Substitutions in a minibinder against an ArsR-type domain protein

The target is an HTH arsR-type domain-containing protein from an Acidobacteriota bacterium.

Target sequence: MNFNLYREFFRALANRTRFSIVQLLRSGPHHVGQIGEKLGFEQSRVSHNLACLLNCGFVLAEWQGKNKVYRLNPDMLQILAGIEKHLVSYAPALDRCAVLQAEAKPRVVTVAAHSRKVHRPPPRPKLKKGKRRWQPK

Starting binder sequence: DRIERLFAEILRIPLALLAADDDDGDDDDDDDDEAFSIFIQAAFAGYFYFRAVEAGDREAIRELEEELEELYREARRLLRRRRRQ

Predicted starting complex, target first:
């Protein structure tokens, strides 16, 4: 297999905007307006990245009335699920870090295993750094 | 195996860099994008590497080993840059 093809395929999703769109679509189909609203992106930015994802085969689109609705390619759903399962089983410590870095939303800490309080510290506010949310990405 | 140990390092470096970039007043998102990019690429390459091992696909194994080693070098270069803060 051509290693350049691997690199290009991986890099298509190694972009925060496209990765965020893909993660949202794992929950179900959305049209451009819903994606922009939920992720806080301009619709033109969302449309551009959806076109890229569509052209590469990561997402599928169909019309539902007046709206073009996007969903993940089922093959991509399987790949993403496999990657998550592999990361969990291979490097357990990375589970908490990977989720925090991608979304800045920590999971509930188990209370039964520790004397720590049931309450967990506040999540790191990567998304709350909105004052630095301007473009150069 | 050697790639298995290396794979943990390839993932740990970008995750540590993303976690450390939690201070205020910094709007240089390029470094975060590099760490994010390396992490995503490593996650994909590692997954396909282990599937290639299970399938006995020697050509895919060789190609993905090269990609993982390159990602490791990229992660190490990024780590050196971030040390200066």

All structures here are computed, and each effect comes from comparing predictions rather than from measurement.

1. Changing Glu63 to Ala in the binder's third helix is predicted to be harmless. The glutamate only grazes target Met1, Asn2, Phe3 and Tyr6, and the alanine settles against Phe3 as the pose shifts. The long acidic side chain seems to contribute little, and the starting design remains the baseline.

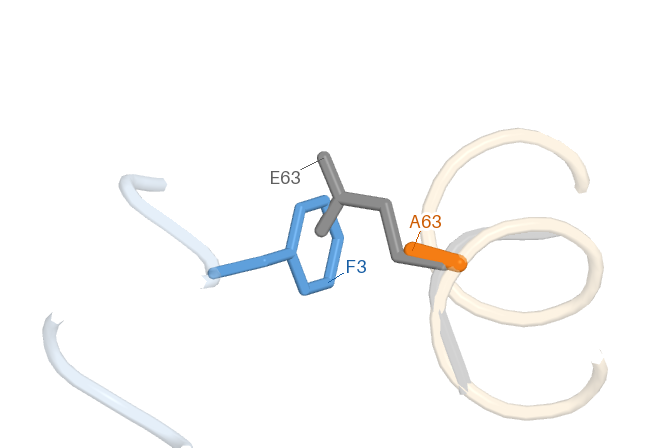
Glu63 to Ala beside target Phe3, with the old side chain in gray, the new one in orange and the target in blue. Only one of the repeated predictions is pictured each time, with dashes for its possible hydrogen bonds; the text goes by what most predictions agree on, which may be fewer bonds.

2. Ile40 to Asn, in the second helix, is predicted to be harmful. The isoleucine lies against target Ala14 and Phe19, whereas the mutant cannot be placed on the target with confidence. An amide on this nonpolar patch would probably give up water without finding hydrogen-bond partners, so Ile40 stays.

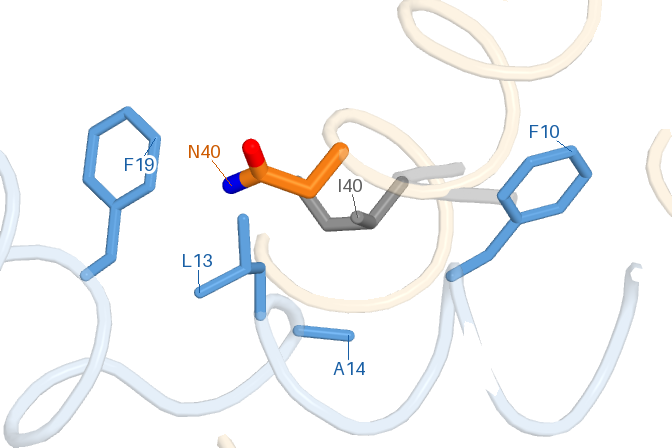
Ile40 to Asn, with target Phe10, Leu13, Ala14 and Phe19.

3. In the first helix, Arg12 to Ala is predicted to be helpful. The arginine merely brushes target Leu94. In the shifted pose the alanine packs against target Cys97 and Leu100, and binder Ala16 reaches target Glu103. Removing a long, charged side chain plausibly lets the helix sit closer to this largely nonpolar surface. This mutant becomes the baseline.

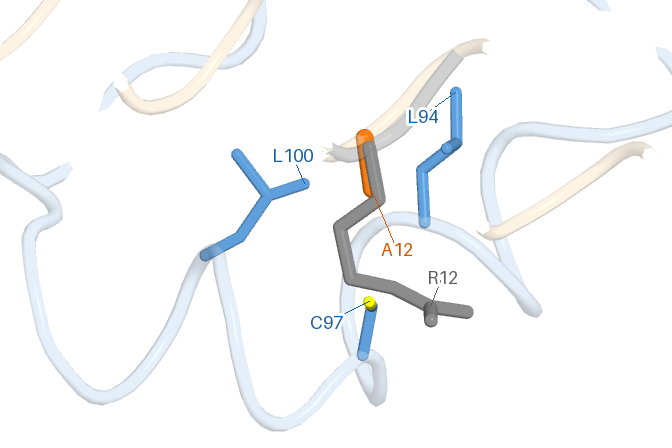
Arg12 to Ala, with target Leu94, Cys97 and Leu100.

4. On the new baseline, Glu63 to Ala is again predicted to be harmless. Both side chains rest on target Tyr6, so that contact apparently needs no carboxylate. Binder Tyr47 picks up target Ile79 while binder Ser37 leaves target Ala14, and the substitution is not kept.

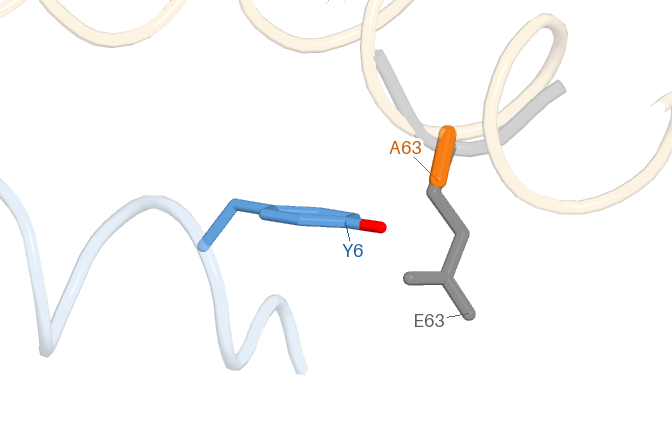
Glu63 to Ala next to target Tyr6.

5. The charge reversal Glu66 to Arg, in the third helix, is predicted to be harmless. Neither residue holds a steady contact with the target, which may be why the charge matters so little. Binder Ser37 and Gln41 slip off target Ala14 without evident cost, and the baseline stands.

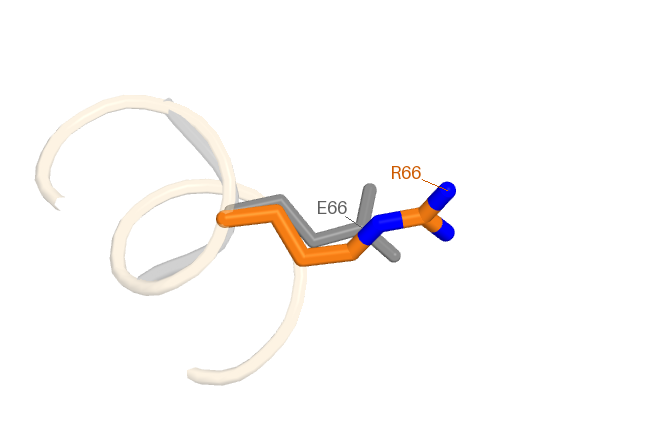
Glu66 to Arg, with no target residue near enough to draw.

6. This mutant combines Asp21 to Glu, Asp29 to Gly, Leu64 to Ser and Glu67 to Val, and is predicted to be harmful. Leu64 covers target Tyr6 and Phe10, but the serine only skims Phe3. Val67 packs against target Phe3 and Arg7 while giving up the glutamate's salt bridge to Arg7. Glu21, in the loop, gains a salt bridge to target Arg16, and position 29 has no steady contact either way. Binder Ser37 and Gln41 also lose target Ala14, and Ala45 loses target Phe10. Uncovering the aromatic rings is a plausible cause, though the four effects cannot be separated. None is kept.

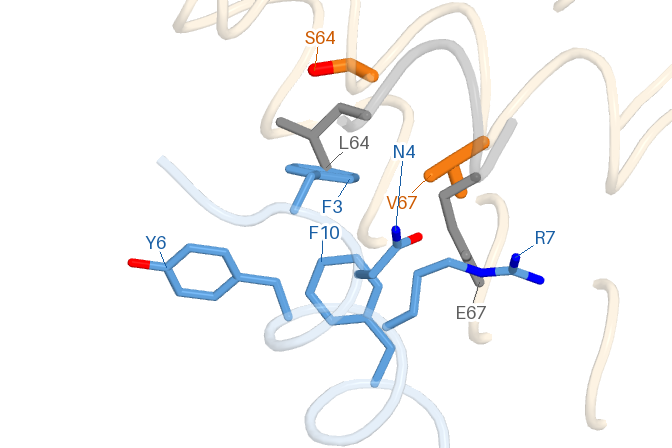
Glu67 to Val and Leu64 to Ser, with target Phe3, Asn4, Tyr6, Arg7 and Phe10.

7. Asp22 to Asn is predicted to be harmless. This loop position has no lasting partner on the target, charged or neutral, and the only contact lost is between binder Ser37 and target Ala14. The baseline keeps Asp22.

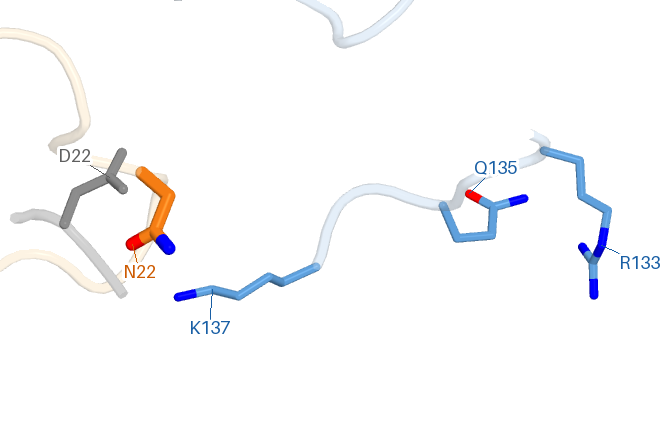
Asp22 to Asn, with target Arg133, Gln135 and Lys137.

8. Together, Ala12 to Ser, Asp29 to Asn, Phe39 to Tyr and Glu70 to Asp are predicted to be harmful. Ser12 holds target Cys97 but loses Leu100. Phe39 lies against target Val111, while the tyrosine only grazes Leu87. The shorter Asp70 loses a faint contact with target Arg7, position 29 still has no steady partner, and binder Gln41 leaves target Ala14. Adding hydroxyls at two nonpolar contacts may be the trouble, but neither is tested alone. The mutant is set aside.

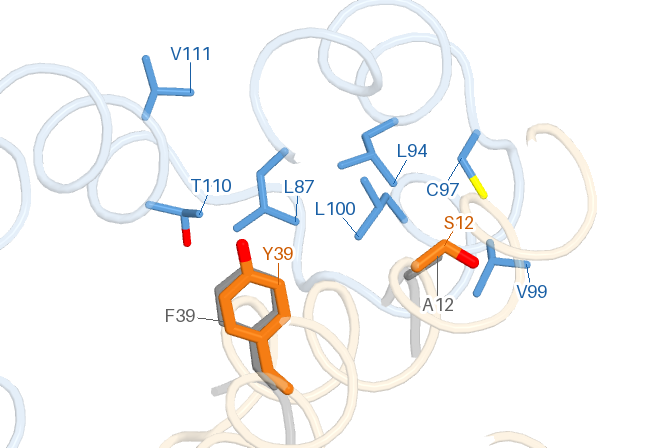
Ala12 to Ser and Phe39 to Tyr, with target Leu87, Leu94, Cys97, Val99, Leu100, Thr110 and Val111.

9. Shrinking Phe36 to Val in the second helix is predicted to be harmful. The ring spans target Ala14, Asn15, Arg16 and Phe19, and valine reaches only Arg16. As the pose shifts, binder Ala12 loses target Leu100, though Leu64 gains target Phe3. Being hydrophobic is apparently not enough here; the site seems to need the breadth of the ring, and Phe36 stays.

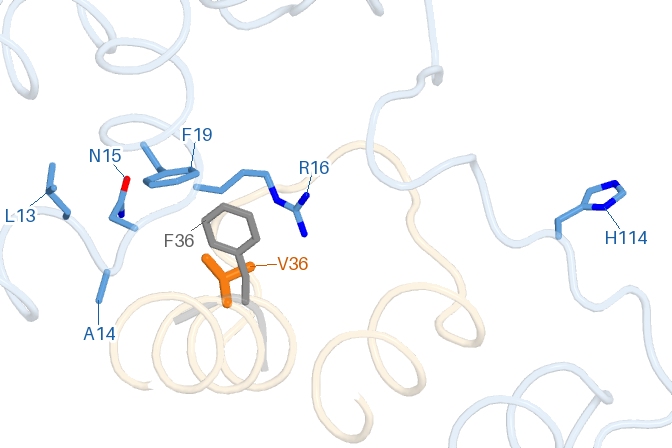
Phe36 to Val, with target Leu13, Ala14, Asn15, Arg16, Phe19 and His114.

10. The combination of Phe7 to His, Ala12 to Leu, Asp32 to Glu and Phe44 to Tyr is predicted to be very harmful. No reliable pose emerges, so only the old contacts can guide us. Phe44 sits among target Phe9, Phe10, Leu13, Met76, Leu80 and Ile83, a hydrophobic pocket where a hydroxyl would probably be hard to accommodate. Phe7 packs against target His86 and Tyr90, Ala12 fits against Cys97 and Leu100, and Asp32 just brushes Arg16. Added polarity or bulk could matter at several of these sites, and all four substitutions are dropped.

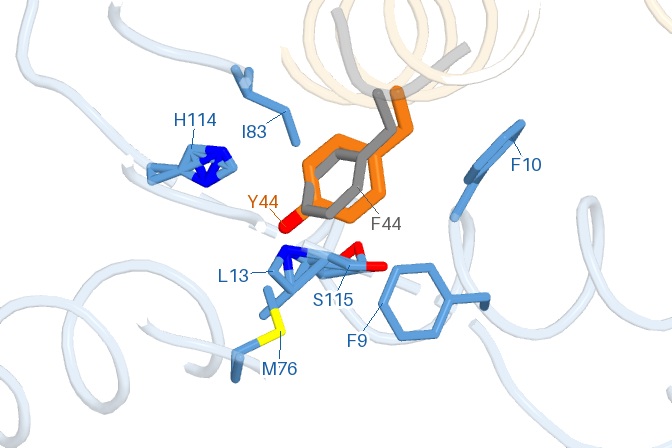
Phe44 to Tyr, with target Phe9, Phe10, Leu13, Met76, Ile83, His114 and Ser115.

11. Gly25 to Trp, in the loop, is predicted to be harmless. The glycine has no steady contact, and the tryptophan lies against target Arg16. Indole and arginine often pair well, but a contact made from a presumably flexible loop may be worth little. The baseline is unchanged.

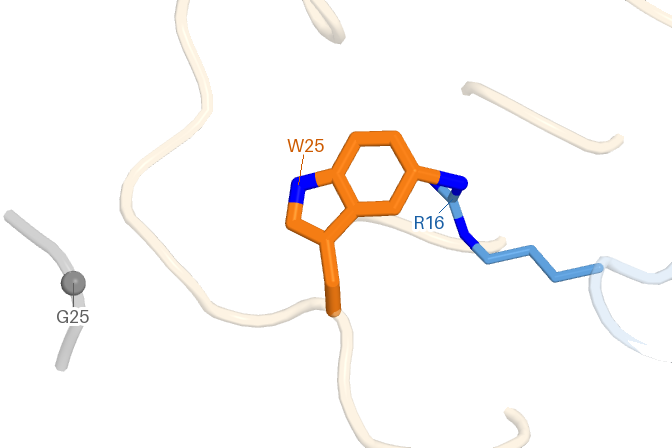
Gly25 to Trp beside target Arg16.

12. A mutant carrying Ile13 to Lys, Asp28 to Asn, Asp33 to Glu and Glu67 to Lys is predicted to be harmful. Lys13 gives up the isoleucine's contact with target Val99, and nearby Ala12 and Ala16 lose target Leu100 and Glu103. Lys67 packs against target Phe10 but replaces a salt bridge to Arg7 with a like charge. Glu33 preserves the salt bridge to target Arg16, binder Asp32 gains a backbone hydrogen bond to that arginine, and position 28 stays out of contact. The lysines are the likelier suspects, although neither is isolated, and nothing is carried forward.

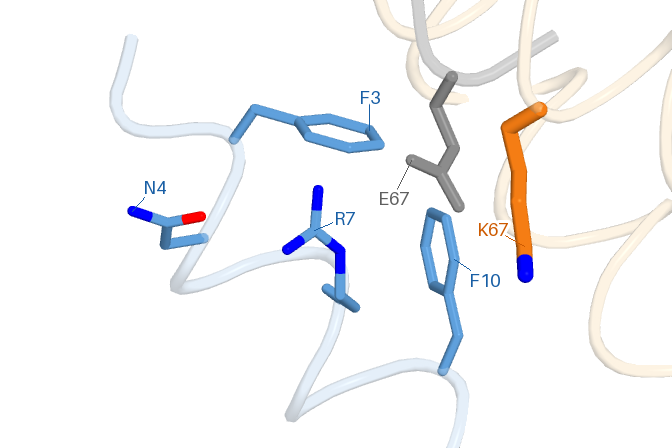
Glu67 to Lys, with target Phe3, Asn4, Arg7 and Phe10.

13. In the first helix, Ala16 to Glu is predicted to be harmless. The alanine lies against target Val99, Leu100 and Glu103, and the glutamate keeps no steady contact. Since losing them costs nothing apparent, these contacts are probably peripheral. Ala16 remains.

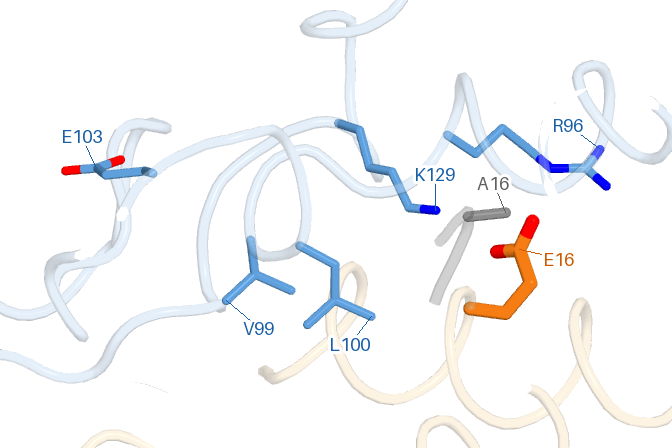
Ala16 to Glu, with target Arg96, Val99, Leu100, Glu103 and Lys129.

14. On its own, Asp33 to Glu is predicted to be harmless. Both acids form a salt bridge from the second helix to target Arg16, and the longer one adds packing and a hydrogen bond to that residue's backbone. Either length seems to serve, which also makes this substitution an unlikely culprit in mutant 12. The baseline keeps the aspartate.

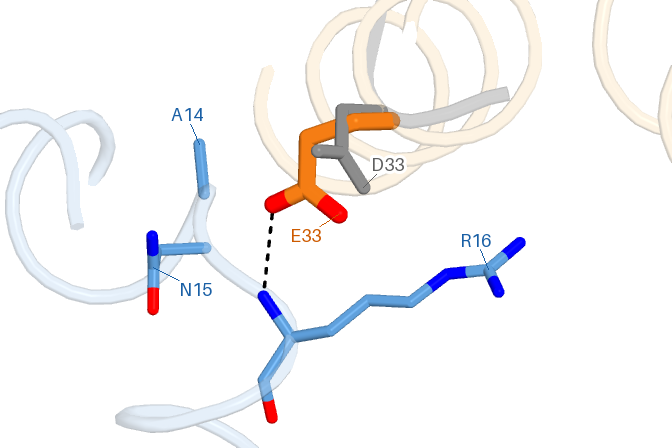
Asp33 to Glu, with target Ala14, Asn15 and Arg16.

15. Enlarging Ala8 to Ile in the first helix is predicted to be helpful. The alanine hardly reaches target Ala93 and Leu94, whereas isoleucine packs against Tyr90, Ala93 and Cys97. It probably fills nonpolar space that the methyl group leaves open. Binder Glu67 stops packing against target Arg7 but keeps its salt bridge, and this mutant is the new baseline.

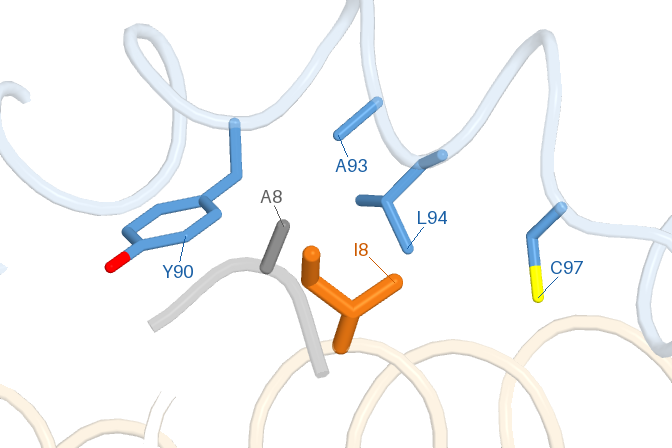
Ala8 to Ile, with target Tyr90, Ala93, Leu94 and Cys97.

16. Glu67 to Val, now alone, is predicted to be helpful. The salt bridge to target Arg7 gives way to packing against Phe3, Arg7 and Phe10. In the shifted pose the arginine finds other partners, a salt bridge from binder Glu70 and a hydrogen bond from Gln41, while binder Glu63 packs against target Tyr6. The design thus seems to gain nonpolar contact while still satisfying the charge. This suggests that the other substitutions account for the loss in mutant 6, although the baseline differed. Val67 is carried forward.

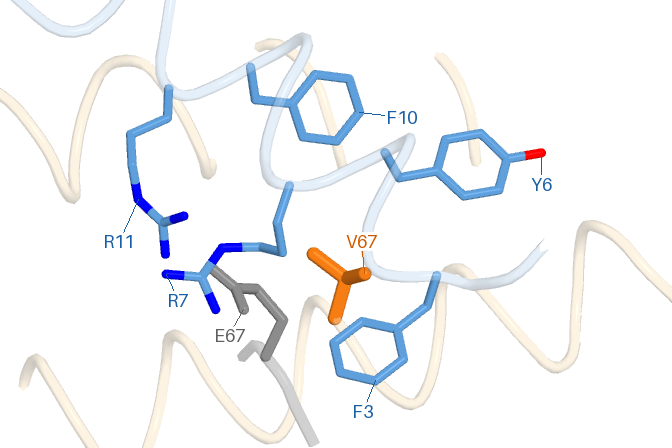
Glu67 to Val, with target Phe3, Tyr6, Arg7, Phe10 and Arg11.

17. Introducing Ser37 to Leu, Ala43 to Met, Tyr47 to Leu and Glu63 to Tyr at once is predicted to be very harmful. The mutant has no dependable pose. In the baseline, Ala43 packs against target Leu87, Tyr47 covers Gly82 and Ile83, Glu63 rests on Tyr6, and Ser37 skims Ala14. Methionine may crowd a spot suited to a methyl group, and leucine may fit poorly where a flat ring lies over glycine. No single cause can be assigned, and the baseline stands.

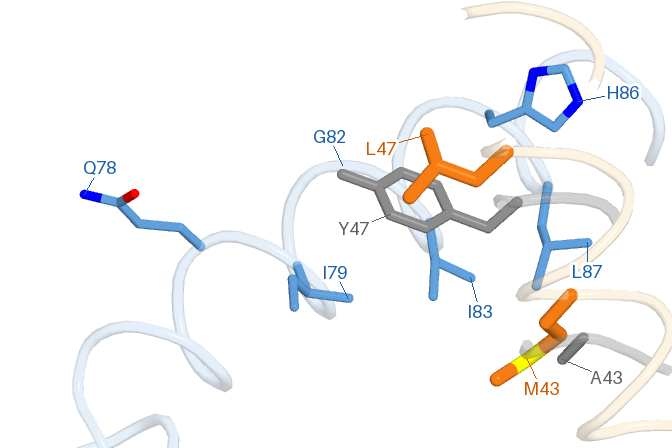
Tyr47 to Leu and Ala43 to Met, with target Gln78, Ile79, Gly82, Ile83, His86 and Leu87.

18. Asp22 to Arg, Phe50 to His, Ala60 to Ser and Glu63 to Ala are jointly predicted to be helpful. His50 packs against target His86, which the phenylalanine only brushes. Ser60 turns a marginal contact with target Tyr6 into packing and a hydrogen bond. Ala63 keeps Tyr6 and adds target Asn2, and binder Phe48 also gains Tyr6. Arg22 has no steady contact, where the aspartate grazed target Lys117. Binder Ile13 loses target Val99, and Ala16 loses Leu100 and Glu103. A closer fit around Tyr6 and His86 could explain the gain, but no one substitution can be credited, and Ala63 alone made no difference on earlier baselines. All four enter the baseline.

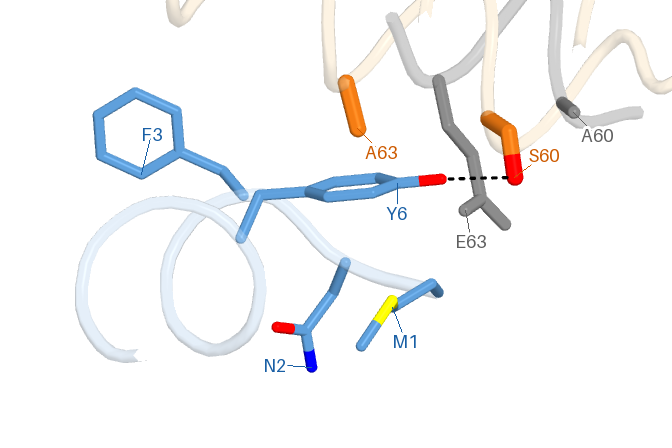
Glu63 to Ala and Ala60 to Ser, with target Met1, Asn2, Phe3 and Tyr6.

19. Tyr49 to His, in the second helix, is predicted to be harmless. Neither ring makes steady contact with the target. Elsewhere, binder Ala16 regains target Leu100 and Glu103, and binder Arg83 forms a salt bridge to that glutamate, without any clear benefit. Tyr49 stays.

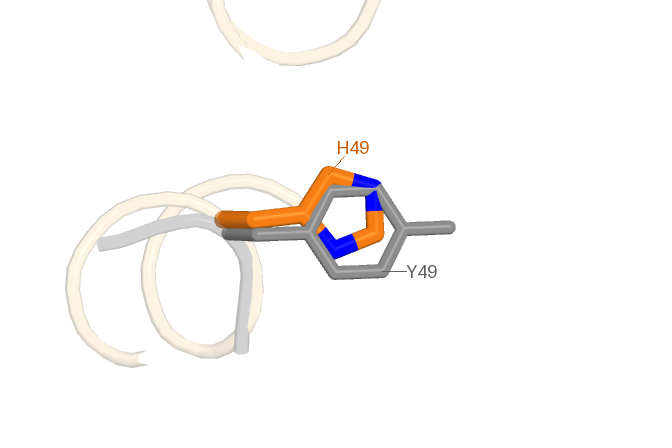
Tyr49 to His, with no target residue within drawing range.

The best design overall is mutant 18, which is predicted to be far better than the start and has a confidently modelled interface. It carries Ala8 to Ile, Arg12 to Ala, Asp22 to Arg, Phe50 to His, Ala60 to Ser, Glu63 to Ala and Glu67 to Val.

Final binder sequence: DRIERLFIEILAIPLALLAADRDDGDDDDDDDDEAFSIFIQAAFAGYFYHRAVEAGDRESIRALEEVLEELYREARRLLRRRRRQ

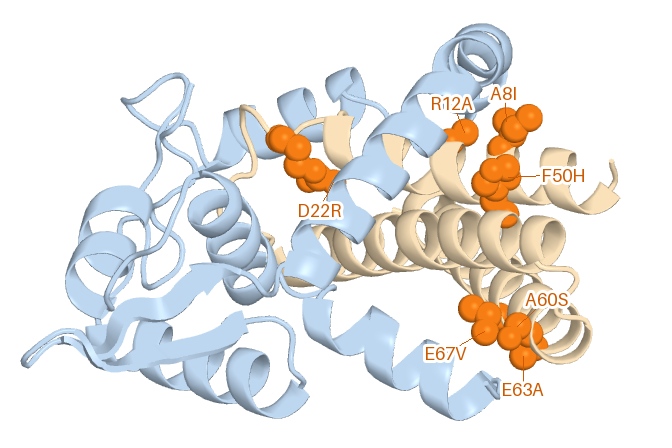
The final complex, with the target in pale blue, the binder in pale orange and the side chains that differ from the start as orange spheres.

The predictions favor a hydrophobic second helix at the heart of the interface. Binder position 36 wants a broad ring and position 40 a nonpolar side chain, both over target Ala14 and Phe19. Phe44 and Phe48 lie around target Phe9, Phe10 and Ile79, with Tyr47 over Gly82 and a small Ala43 against Leu87, although none of these four is tested alone.

On the first helix, the predictions favor isoleucine at 8 and alanine at 12, alongside Phe7 and Leu11, facing the target helix that bears Tyr90 and Leu94. On the third, they favor valine at 67 beside Leu64, covering target Phe3, Tyr6 and Phe10. Polar partners go around this core: an acid at 33 for target Arg16, Gln41 and Glu70 for Arg7 and, less certainly, Ser60 for Tyr6 and His50 for His86.

The changes to avoid are making position 40 polar, shrinking Phe36 and restoring arginine at 12. Combinations that add polarity or bulk at already snug contacts also fare poorly, while the single substitutions tried in the loop and at positions without steady contact bring no predicted gain.